How can an antibody cover exposed hydrophobic side chains while also satisfying the polar groups right beside them? That was the problem posed by this site on bacterial 5-hydroxyisourate hydrolase, where leucines, a valine and a proline lay among threonines, histidines, tyrosines and charged residues.

The target sequence: MISTHILDTTKGVAAKGVAVTLEKQEGASWTKIGSDKTNADGRIVFDCPKVAGVYRLTFMVEDYFKGEEHFFMNTPIIFNIKNTERKYHVPMLLNPYGYSTYRGT

The starting antibody Fv: VH: EVQLVQSGAEVKKPGASVKVSCKASGYTSRNHVFHWVRQAPGQGLEWIGGILPVLREAKYRRKFQGRVTMTADTSTSTVYMELSSLRSEDTAVYYCTRTPLFPDDGNDDYWGQGTLVTVSS VL: DVQVTQSPSSLSASVGDRVTITCRSSQSVKPSSGLGTLSWYLHKPGKAPQLLIYGTKNRASGVPDRFSGSGSGTDFTLTISSLQPEDFATYYCLQQYLWSWTFGQGTKVEIK

Predicted starting complex, target first:
């Protein structure tokens, strides 16, 4: 239902082993839906409820860059799901000093 | 609609540098790489490298490593390719083109018109 | 380094002929990974390259039905079912893996 794909743009490889947590907003707090690490292709697919609402992906990039100079700690990305009949893909282009994310196809 | 407009033809002497520009109009995507491709007379298409403007990163074919620099000016939607230590075999038409970094994000077919660079003594 | 070999390097054909061009990559193209793809381009002197086929088999917008692509893994084919006067050009396959682009050496299709 919700998936991500992470590319390490400096190394030119899929970012394997990045921990990512998916949460859903419940009132003023966040409920954990799932947590996983990117595979060899840099991918995670989360099995999540078909429920509209506000979701948060948190990319644990700090550990991925352990031992390397980097600027960002863990990066939360918040987005809204209105149509529960489609899949959502939220890729991340990642380097030590920047990232870009968007709704993929 | 996306258009890629390149700078004009250049004539250079061996040992000089050339900087070719590629200005994008209608471009808004952050996941795109601008690639540079050349064709020398009688030769096939040759990839030189690409730049990802959103993260200010570039990768080059190993053959060109050390002689090529790609940059971006996001305020003008323009990317640049500079090739130094020019040789006669660098005489070619240089193209810029744009694609998503992830193949699943689309199938863009936007090319600049090409820039002829002639290296002669 | 990925190597991409096209066959033939050139061919002569008449209008109406069926033309087949093959492309072999040293690296397997795995569409399910989302990291690599194989495309076909047409190139005429004085013009920019034009995308014909993306994702092995999908025609780009405005590309006539006579162009088709097939293949998987390391072996790919471009077919022109009935060659037209405007199809005399050089054809390239392109193997993309993330940042890296590798063109085949090209196949020149000439009028007989």

Antibody residues are marked HC for heavy chain or LC for light chain, and unmarked residues belong to the target. Numbering runs sequentially along each chain. All structures and effects described here came from computation, and none was measured at the bench. Each variant was built on, and compared with, the best design so far, which we will call the baseline.

## Variant 1: HC L55Q

We began in CDR-H2, where HC Leu55 rested against Thr9, Leu93, Gly98 and Tyr99. With glutamine in its place, predicted binding was reduced. The new side chain only grazed Leu93 and Ser100, and nearby HC Glu57 lost hydrogen bonds to Thr9 and the Thr10 backbone. A polar amide was probably a poor cover for this patch.

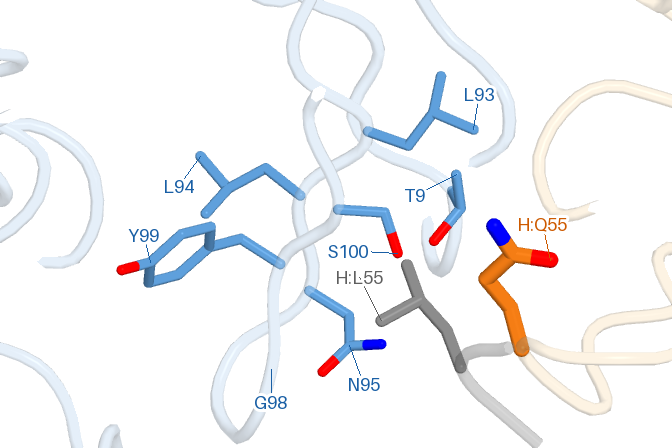
HC L55Q near Thr9, Leu93 and Tyr99, with the old side chain in gray, the new one in orange and target residues in blue. Dashes in these pictures mark polar contacts in a single prediction; the text goes by what most predictions agree on, which may be fewer bonds.

## Variant 2: LC L35Y

LC Leu35, in CDR-L1, touched Ala14. The tyrosine variant ranked lower, even though its ring reached His5, Leu7 and Ala14 and it hydrogen-bonded to His5 and the Asp41 backbone. Meanwhile, the heavy chain lost contacts with Thr10, Pro91 and Thr105. Accommodating the larger residue may have cost more elsewhere than it gained locally.

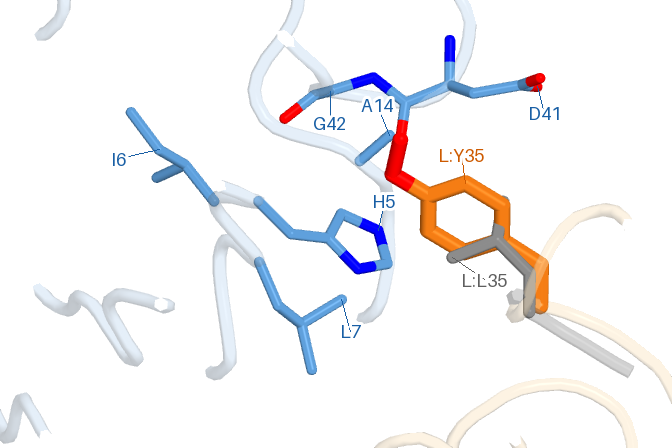
LC L35Y with target residues His5, Leu7, Ala14 and Asp41.

## Variant 3: HC D105M

In CDR-H3, HC Asp105 lay against Tyr102 and hydrogen-bonded to it. The predicted effect of methionine was negative. The packing survived, but the hydrogen bond disappeared, as did a backbone hydrogen bond between HC Asp104 and Thr105. Nonpolar contact alone apparently could not replace the carboxylate.

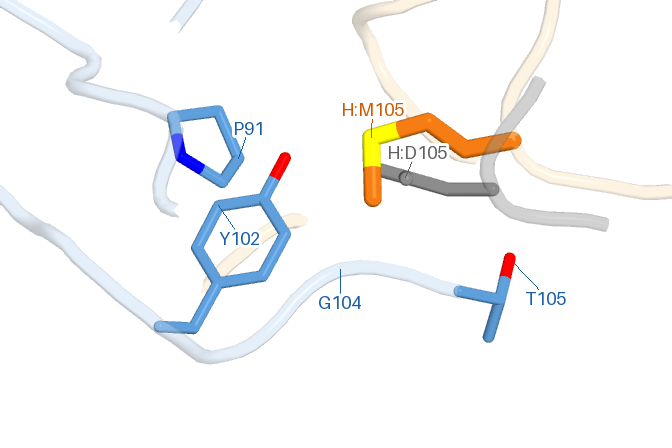
HC D105M with target residues Pro91, Tyr102 and Thr105.

## Variant 4: HC N31V, HC L52F and LC L98Q

These mutations spanned three loops. HC Asn31 had contacted Tyr102, HC Leu52 had met Thr9 and Leu93, and LC Leu98 had leaned on Leu7 and Val13. The variant ranked far lower. No reliable binding arrangement emerged, so there were no new contacts to interpret, and no single mutation could be blamed.

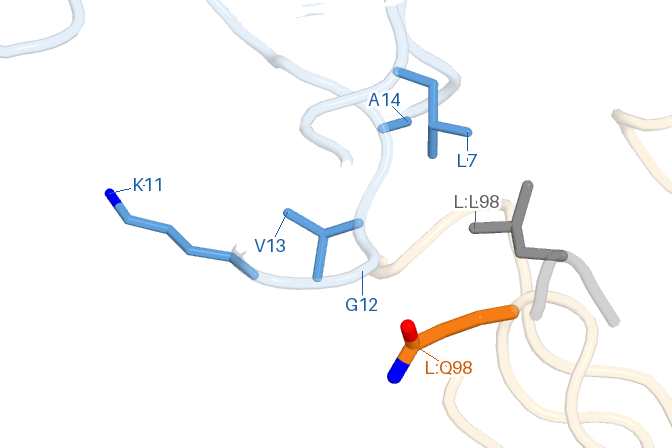
LC L98Q with target residues Leu7, Gly12 and Val13.

## Variant 5: HC L55F, HC F102M and LC L98I

The baseline was still the starting design. HC Leu55 covered the patch around Thr9 and Leu93, HC Phe102 lay across His5, Leu7, Pro91 and Leu93, and LC Leu98 touched Leu7 and Val13. Predicted binding was improved, and this variant became the baseline.

HC Phe55 kept the leucine's partners and added Asn95 and Ser100. HC Met102 likewise added Met92, while LC Ile98 shifted to Gly12. Elsewhere, HC Asp104 gained a hydrogen bond to His89, although some contacts with Thr10 were lost. A broader ring and a more flexible chain plausibly followed the surface better, but their contributions could not be separated.

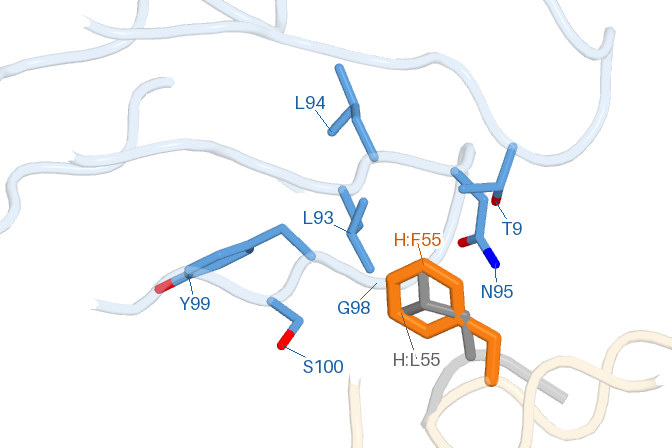
HC L55F with target residues Thr9, Leu93, Asn95, Tyr99 and Ser100.

## Variant 6: HC D104E

HC Asp104 now formed a salt bridge with Arg43, hydrogen bonds with His5 and His89, and a backbone hydrogen bond with Thr105. The glutamate variant was expected to be a stronger binder and was carried forward. It retained the salt bridge and the histidine bonds and also packed against both histidines, though the Thr105 bond was not seen. The extra methylene probably let the same charge settle more snugly into this polar cluster.

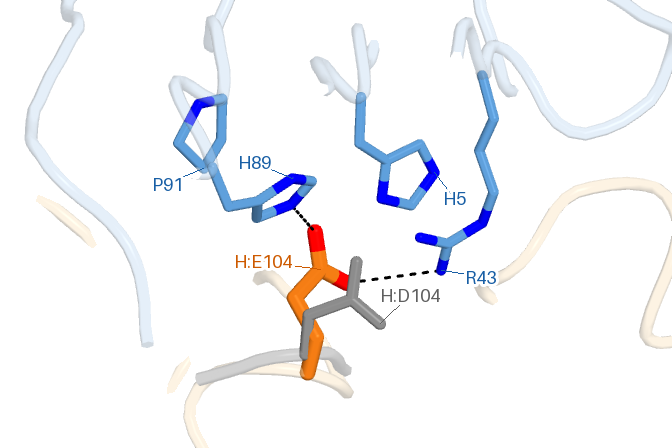
HC D104E with target residues His5, Arg43 and His89.

## Variant 7: HC D105N

This mutation kept the shape of HC Asp105, still bonded to Tyr102, while removing its charge. Predicted binding was reduced. Asparagine made no hydrogen bond and scarcely reached the tyrosine. Together with the methionine result, this suggested that the carboxylate, a strong hydrogen-bond acceptor, mattered here.

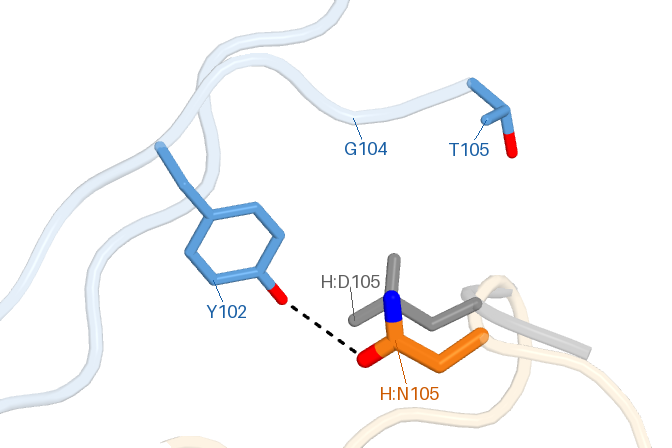
HC D105N with target residues Tyr102, Gly104 and Thr105.

## Variant 8: HC E57Q, HC M102F and LC L35Y

In the baseline, HC Glu57 hydrogen-bonded to Thr9 and Thr10, HC Met102 covered His5, Leu7 and Leu93, and LC Leu35 brushed Leu7, Val13 and Ala14. The combination ranked lower. HC Gln57 bonded to Thr9 but not Thr10, HC Phe102 added Pro91 and Tyr102, and LC Tyr35 again bonded to His5. That tyrosine had been unfavorable alone, which made it a reasonable but unproven suspect.

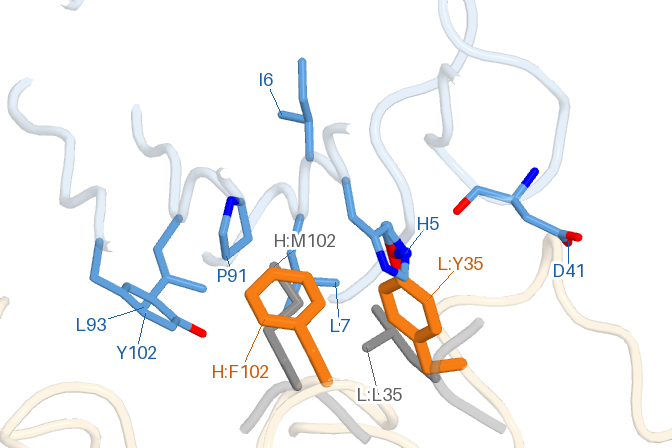
HC M102F and LC L35Y with target residues His5, Leu7, Asp41 and Leu93.

## Variant 9: HC K59S, HC E104Y and LC S33Y

HC Lys59 bonded to the Thr10 backbone, HC Glu104 engaged Arg43 and the histidines, and LC Ser33 lightly touched His5 and Asp41. The predicted effect of replacing them was strongly negative. HC Ser59 made no lasting contact, while LC Tyr33 formed a backbone hydrogen bond with Asp41. HC Tyr104 still bonded to both histidines but could not form the salt bridge. Losing that charge pair was a likely cause, perhaps compounded by losing the lysine.

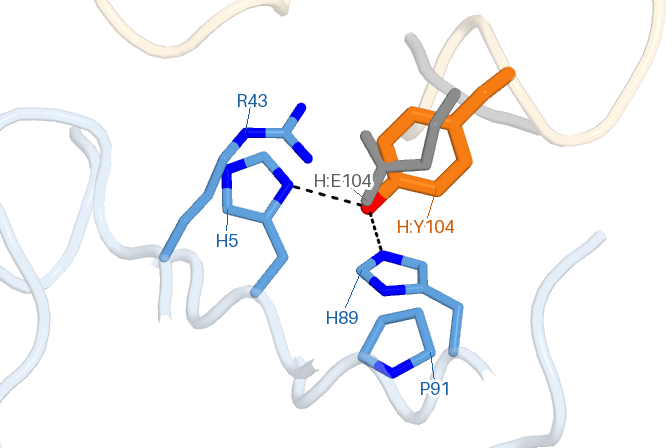
HC E104Y with target residues His5, Arg43 and His89.

## Variant 10: HC L52Q, HC F55Y and HC M102F

Here HC Leu52 touched Thr9, HC Phe55 spanned the patch around Leu93 and Tyr99, and HC Met102 met His5, Leu7 and Leu93. This variant was expected to be a much weaker binder, and its placement on the target was too uncertain to read contacts from. Adding polar groups at two hydrophobic CDR-H2 positions may have hurt, but that remained conjecture.

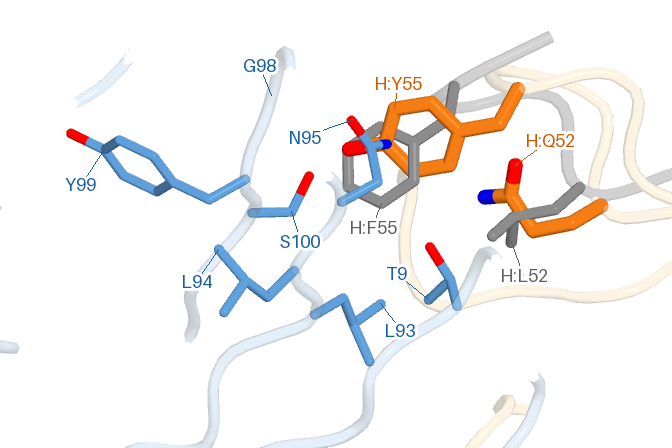
HC F55Y and HC L52Q with target residues Thr9, Leu93 and Tyr99.

## Variant 11: HC F55H, HC E57H and LC S32L

Histidines replaced HC Phe55, on its broad patch, and HC Glu57, the partner of Thr9 and Thr10. Leucine replaced LC Ser32, which skimmed Asp41. Predicted binding was greatly reduced.

HC His55 hydrogen-bonded to Thr9, Asn95 and Ser100 but packed only against Leu93. HC His57 touched Thr10 without bonding, HC Lys59 lost its bond there, and LC Leu32 merely grazed Ala14. The new hydrogen bonds seemingly did not repay the lost packing and the disrupted threonine contacts.

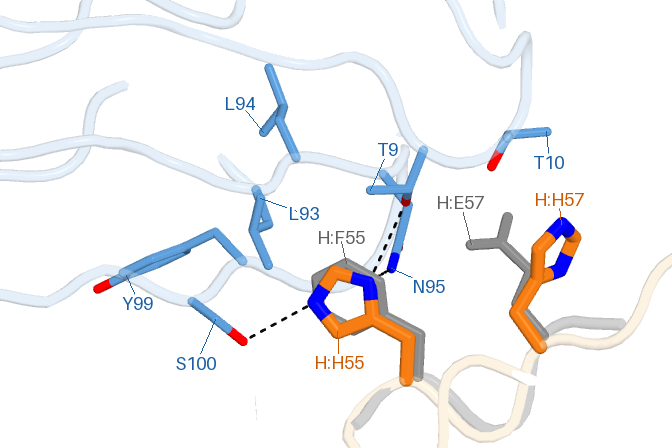
HC F55H and HC E57H with target residues Thr9, Thr10, Leu93, Asn95 and Ser100.

## Variant 12: HC M102Y, LC S32W and LC Y97T

HC Met102 sat on His5, Leu7 and Leu93, whereas LC Ser32 only just reached Asp41, and LC Tyr97 brushed Gly12 and Val13. The variant ranked lower.

HC Tyr102 packed widely and bonded to the backbone of His5 and Met92. LC Trp32 spread over His5, Leu7, Ala14 and Asp41, and LC Thr97 had no stable partner. However, HC Glu104 lost its hold on His5, so the large rings may have crowded out an existing interaction.

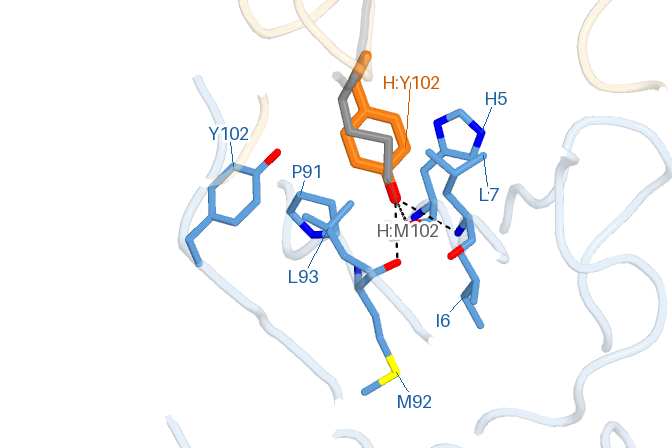
HC M102Y with target residues His5, Leu7, Met92 and Leu93.

## Variant 13: LC Y97Q

This time LC Tyr97, with its faint contacts to Gly12 and Val13, was mutated alone. Predicted binding was essentially unchanged, and the baseline kept its tyrosine. Glutamine made no persistent contact, while LC Trp99 gained packing against Thr9. The mutated position appeared to contribute little.

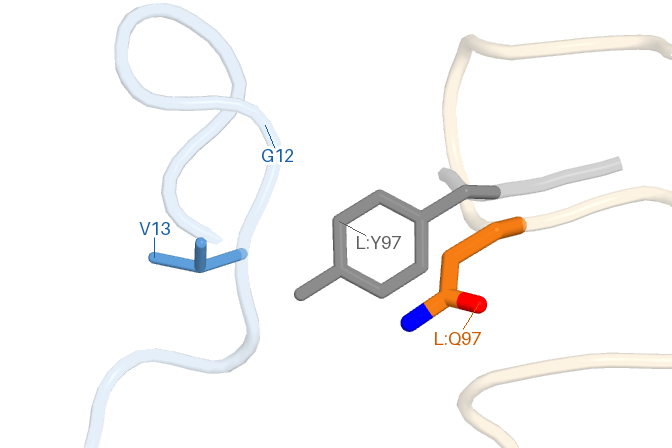
LC Y97Q with target residues Gly12 and Val13.

## Variant 14: HC N31L

In this baseline, HC Asn31 of CDR-H1 both touched Tyr102 and hydrogen-bonded to it. Leucine gave what was expected to be a weaker binder. It preserved the packing but not the bond, and a new contact between HC Pro103 and His5 did not compensate. As with HC D105M, the target's tyrosine seemed to prefer a polar neighbor.

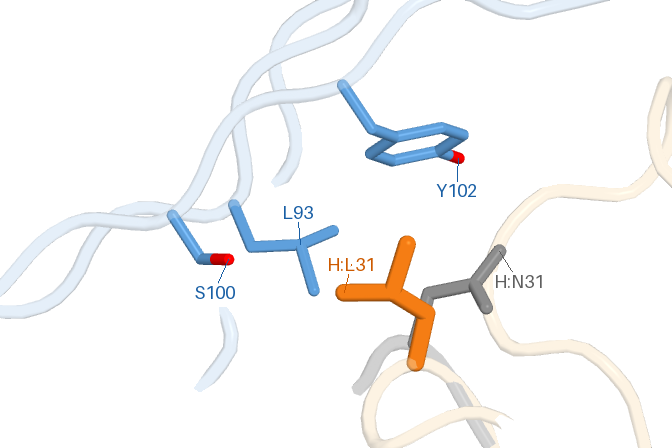
HC N31L with target residues Leu93, Ser100 and Tyr102.

## Variant 15: HC R30G, HC L52I and HC E57Q

HC Arg30 made glancing contact with Ser100, HC Leu52 rested on Thr9, and HC Glu57 bonded to Thr9 and Thr10. This variant ranked higher and became the baseline.

HC Gly30 only skimmed Leu93, HC Ile52 stayed on Thr9, and HC Gln57 bonded to both threonines, so those bonds did not require a charge. In CDR-H3, HC Met102 gained Ile6 and HC Pro103 gained His5, while in CDR-H2, HC Phe55 lost Asn95. The loops may have seated better, but the contacts did not clearly explain the gain or single out a mutation.

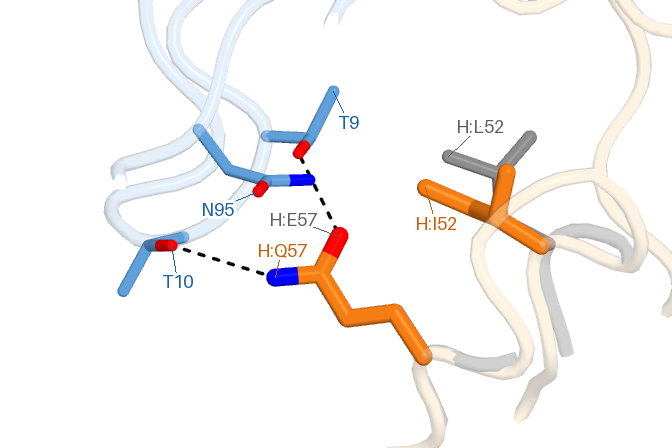
HC E57Q and HC L52I with target residues Thr9, Thr10 and Asn95.

## Variant 16: HC I52E, HC D105P and LC S32D

HC Ile52 packed against Thr9, HC Asp105 bonded to Tyr102, and LC Ser32 now rested on Asp41. Predicted binding was sharply reduced. Neither HC Glu52 nor HC Pro105 kept steady contact, LC Asp32 only brushed Ala40, and HC Met102 lost Ile6 and Pro91. Removing the Tyr102 bond, putting a charge at a packing position and placing a carboxylate near Asp41 could each have contributed.

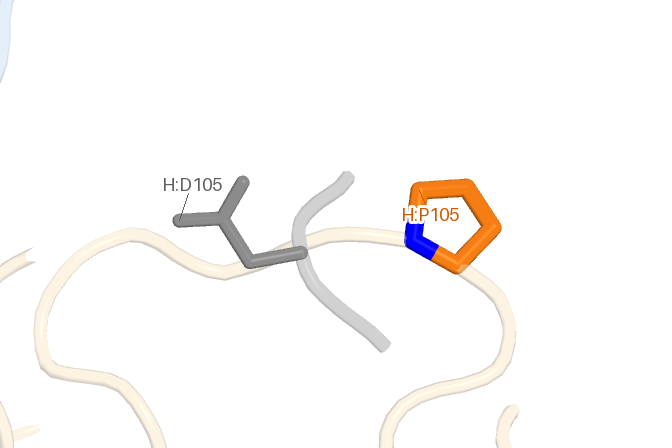
HC D105P, with the old binder laid onto the new pose and no target residue near enough to be drawn.

## What the predictions favored

The best design was variant 15, which ranked far higher than the start and had a confidently predicted interface. It carried HC R30G, HC L52I, HC L55F, HC E57Q, HC F102M, HC D104E and LC L98I.

Its sequence: VH: EVQLVQSGAEVKKPGASVKVSCKASGYTSGNHVFHWVRQAPGQGLEWIGGIIPVFRQAKYRRKFQGRVTMTADTSTSTVYMELSSLRSEDTAVYYCTRTPLMPEDGNDDYWGQGTLVTVSS VL: DVQVTQSPSSLSASVGDRVTITCRSSQSVKPSSGLGTLSWYLHKPGKAPQLLIYGTKNRASGVPDRFSGSGSGTDFTLTISSLQPEDFATYYCLQQYIWSWTFGQGTKVEIK

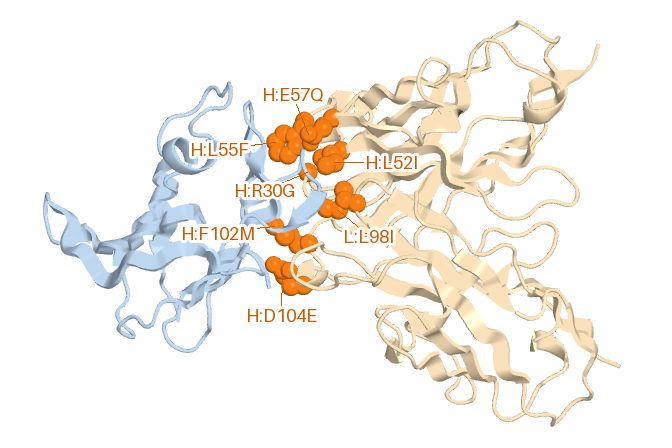
The whole final complex, with the target in pale blue, the binder in pale orange and side chains that differ from the start as orange spheres.

So what did this target want? The predictions favored a hydrophobic center supplied mainly by the heavy chain. HC Phe55 covered Thr9, Leu93 and Gly98 through Ser100, with aliphatic HC Ile52 beside it, and HC Leu101 and flexible HC Met102 lay over Leu7 and Leu93. LC Leu35 and LC Ile98 extended the cover around Leu7. The mutations among these arrived in groups, so the evidence supported them as combinations.

Around that center, the predictions favored specific polar partners. The clearest cases, each tested alone, were HC Glu104 facing Arg43, His5 and His89, and HC Asp105 and HC Asn31 beside Tyr102. HC Gln57, HC Lys59 and LC Trp99 supplied hydrogen bonds to the loop containing Thr9 and Thr10.

The predictions argued against polar side chains at HC positions 52 and 55, against giving up the carboxylate at HC position 104 or 105, and against bulky CDR-L1 aromatics near His5, although several of these warnings rested on combined mutations. Variants that gained contacts in one place while disturbing established ones often ranked lower, so each new contact had to be weighed against what it displaced.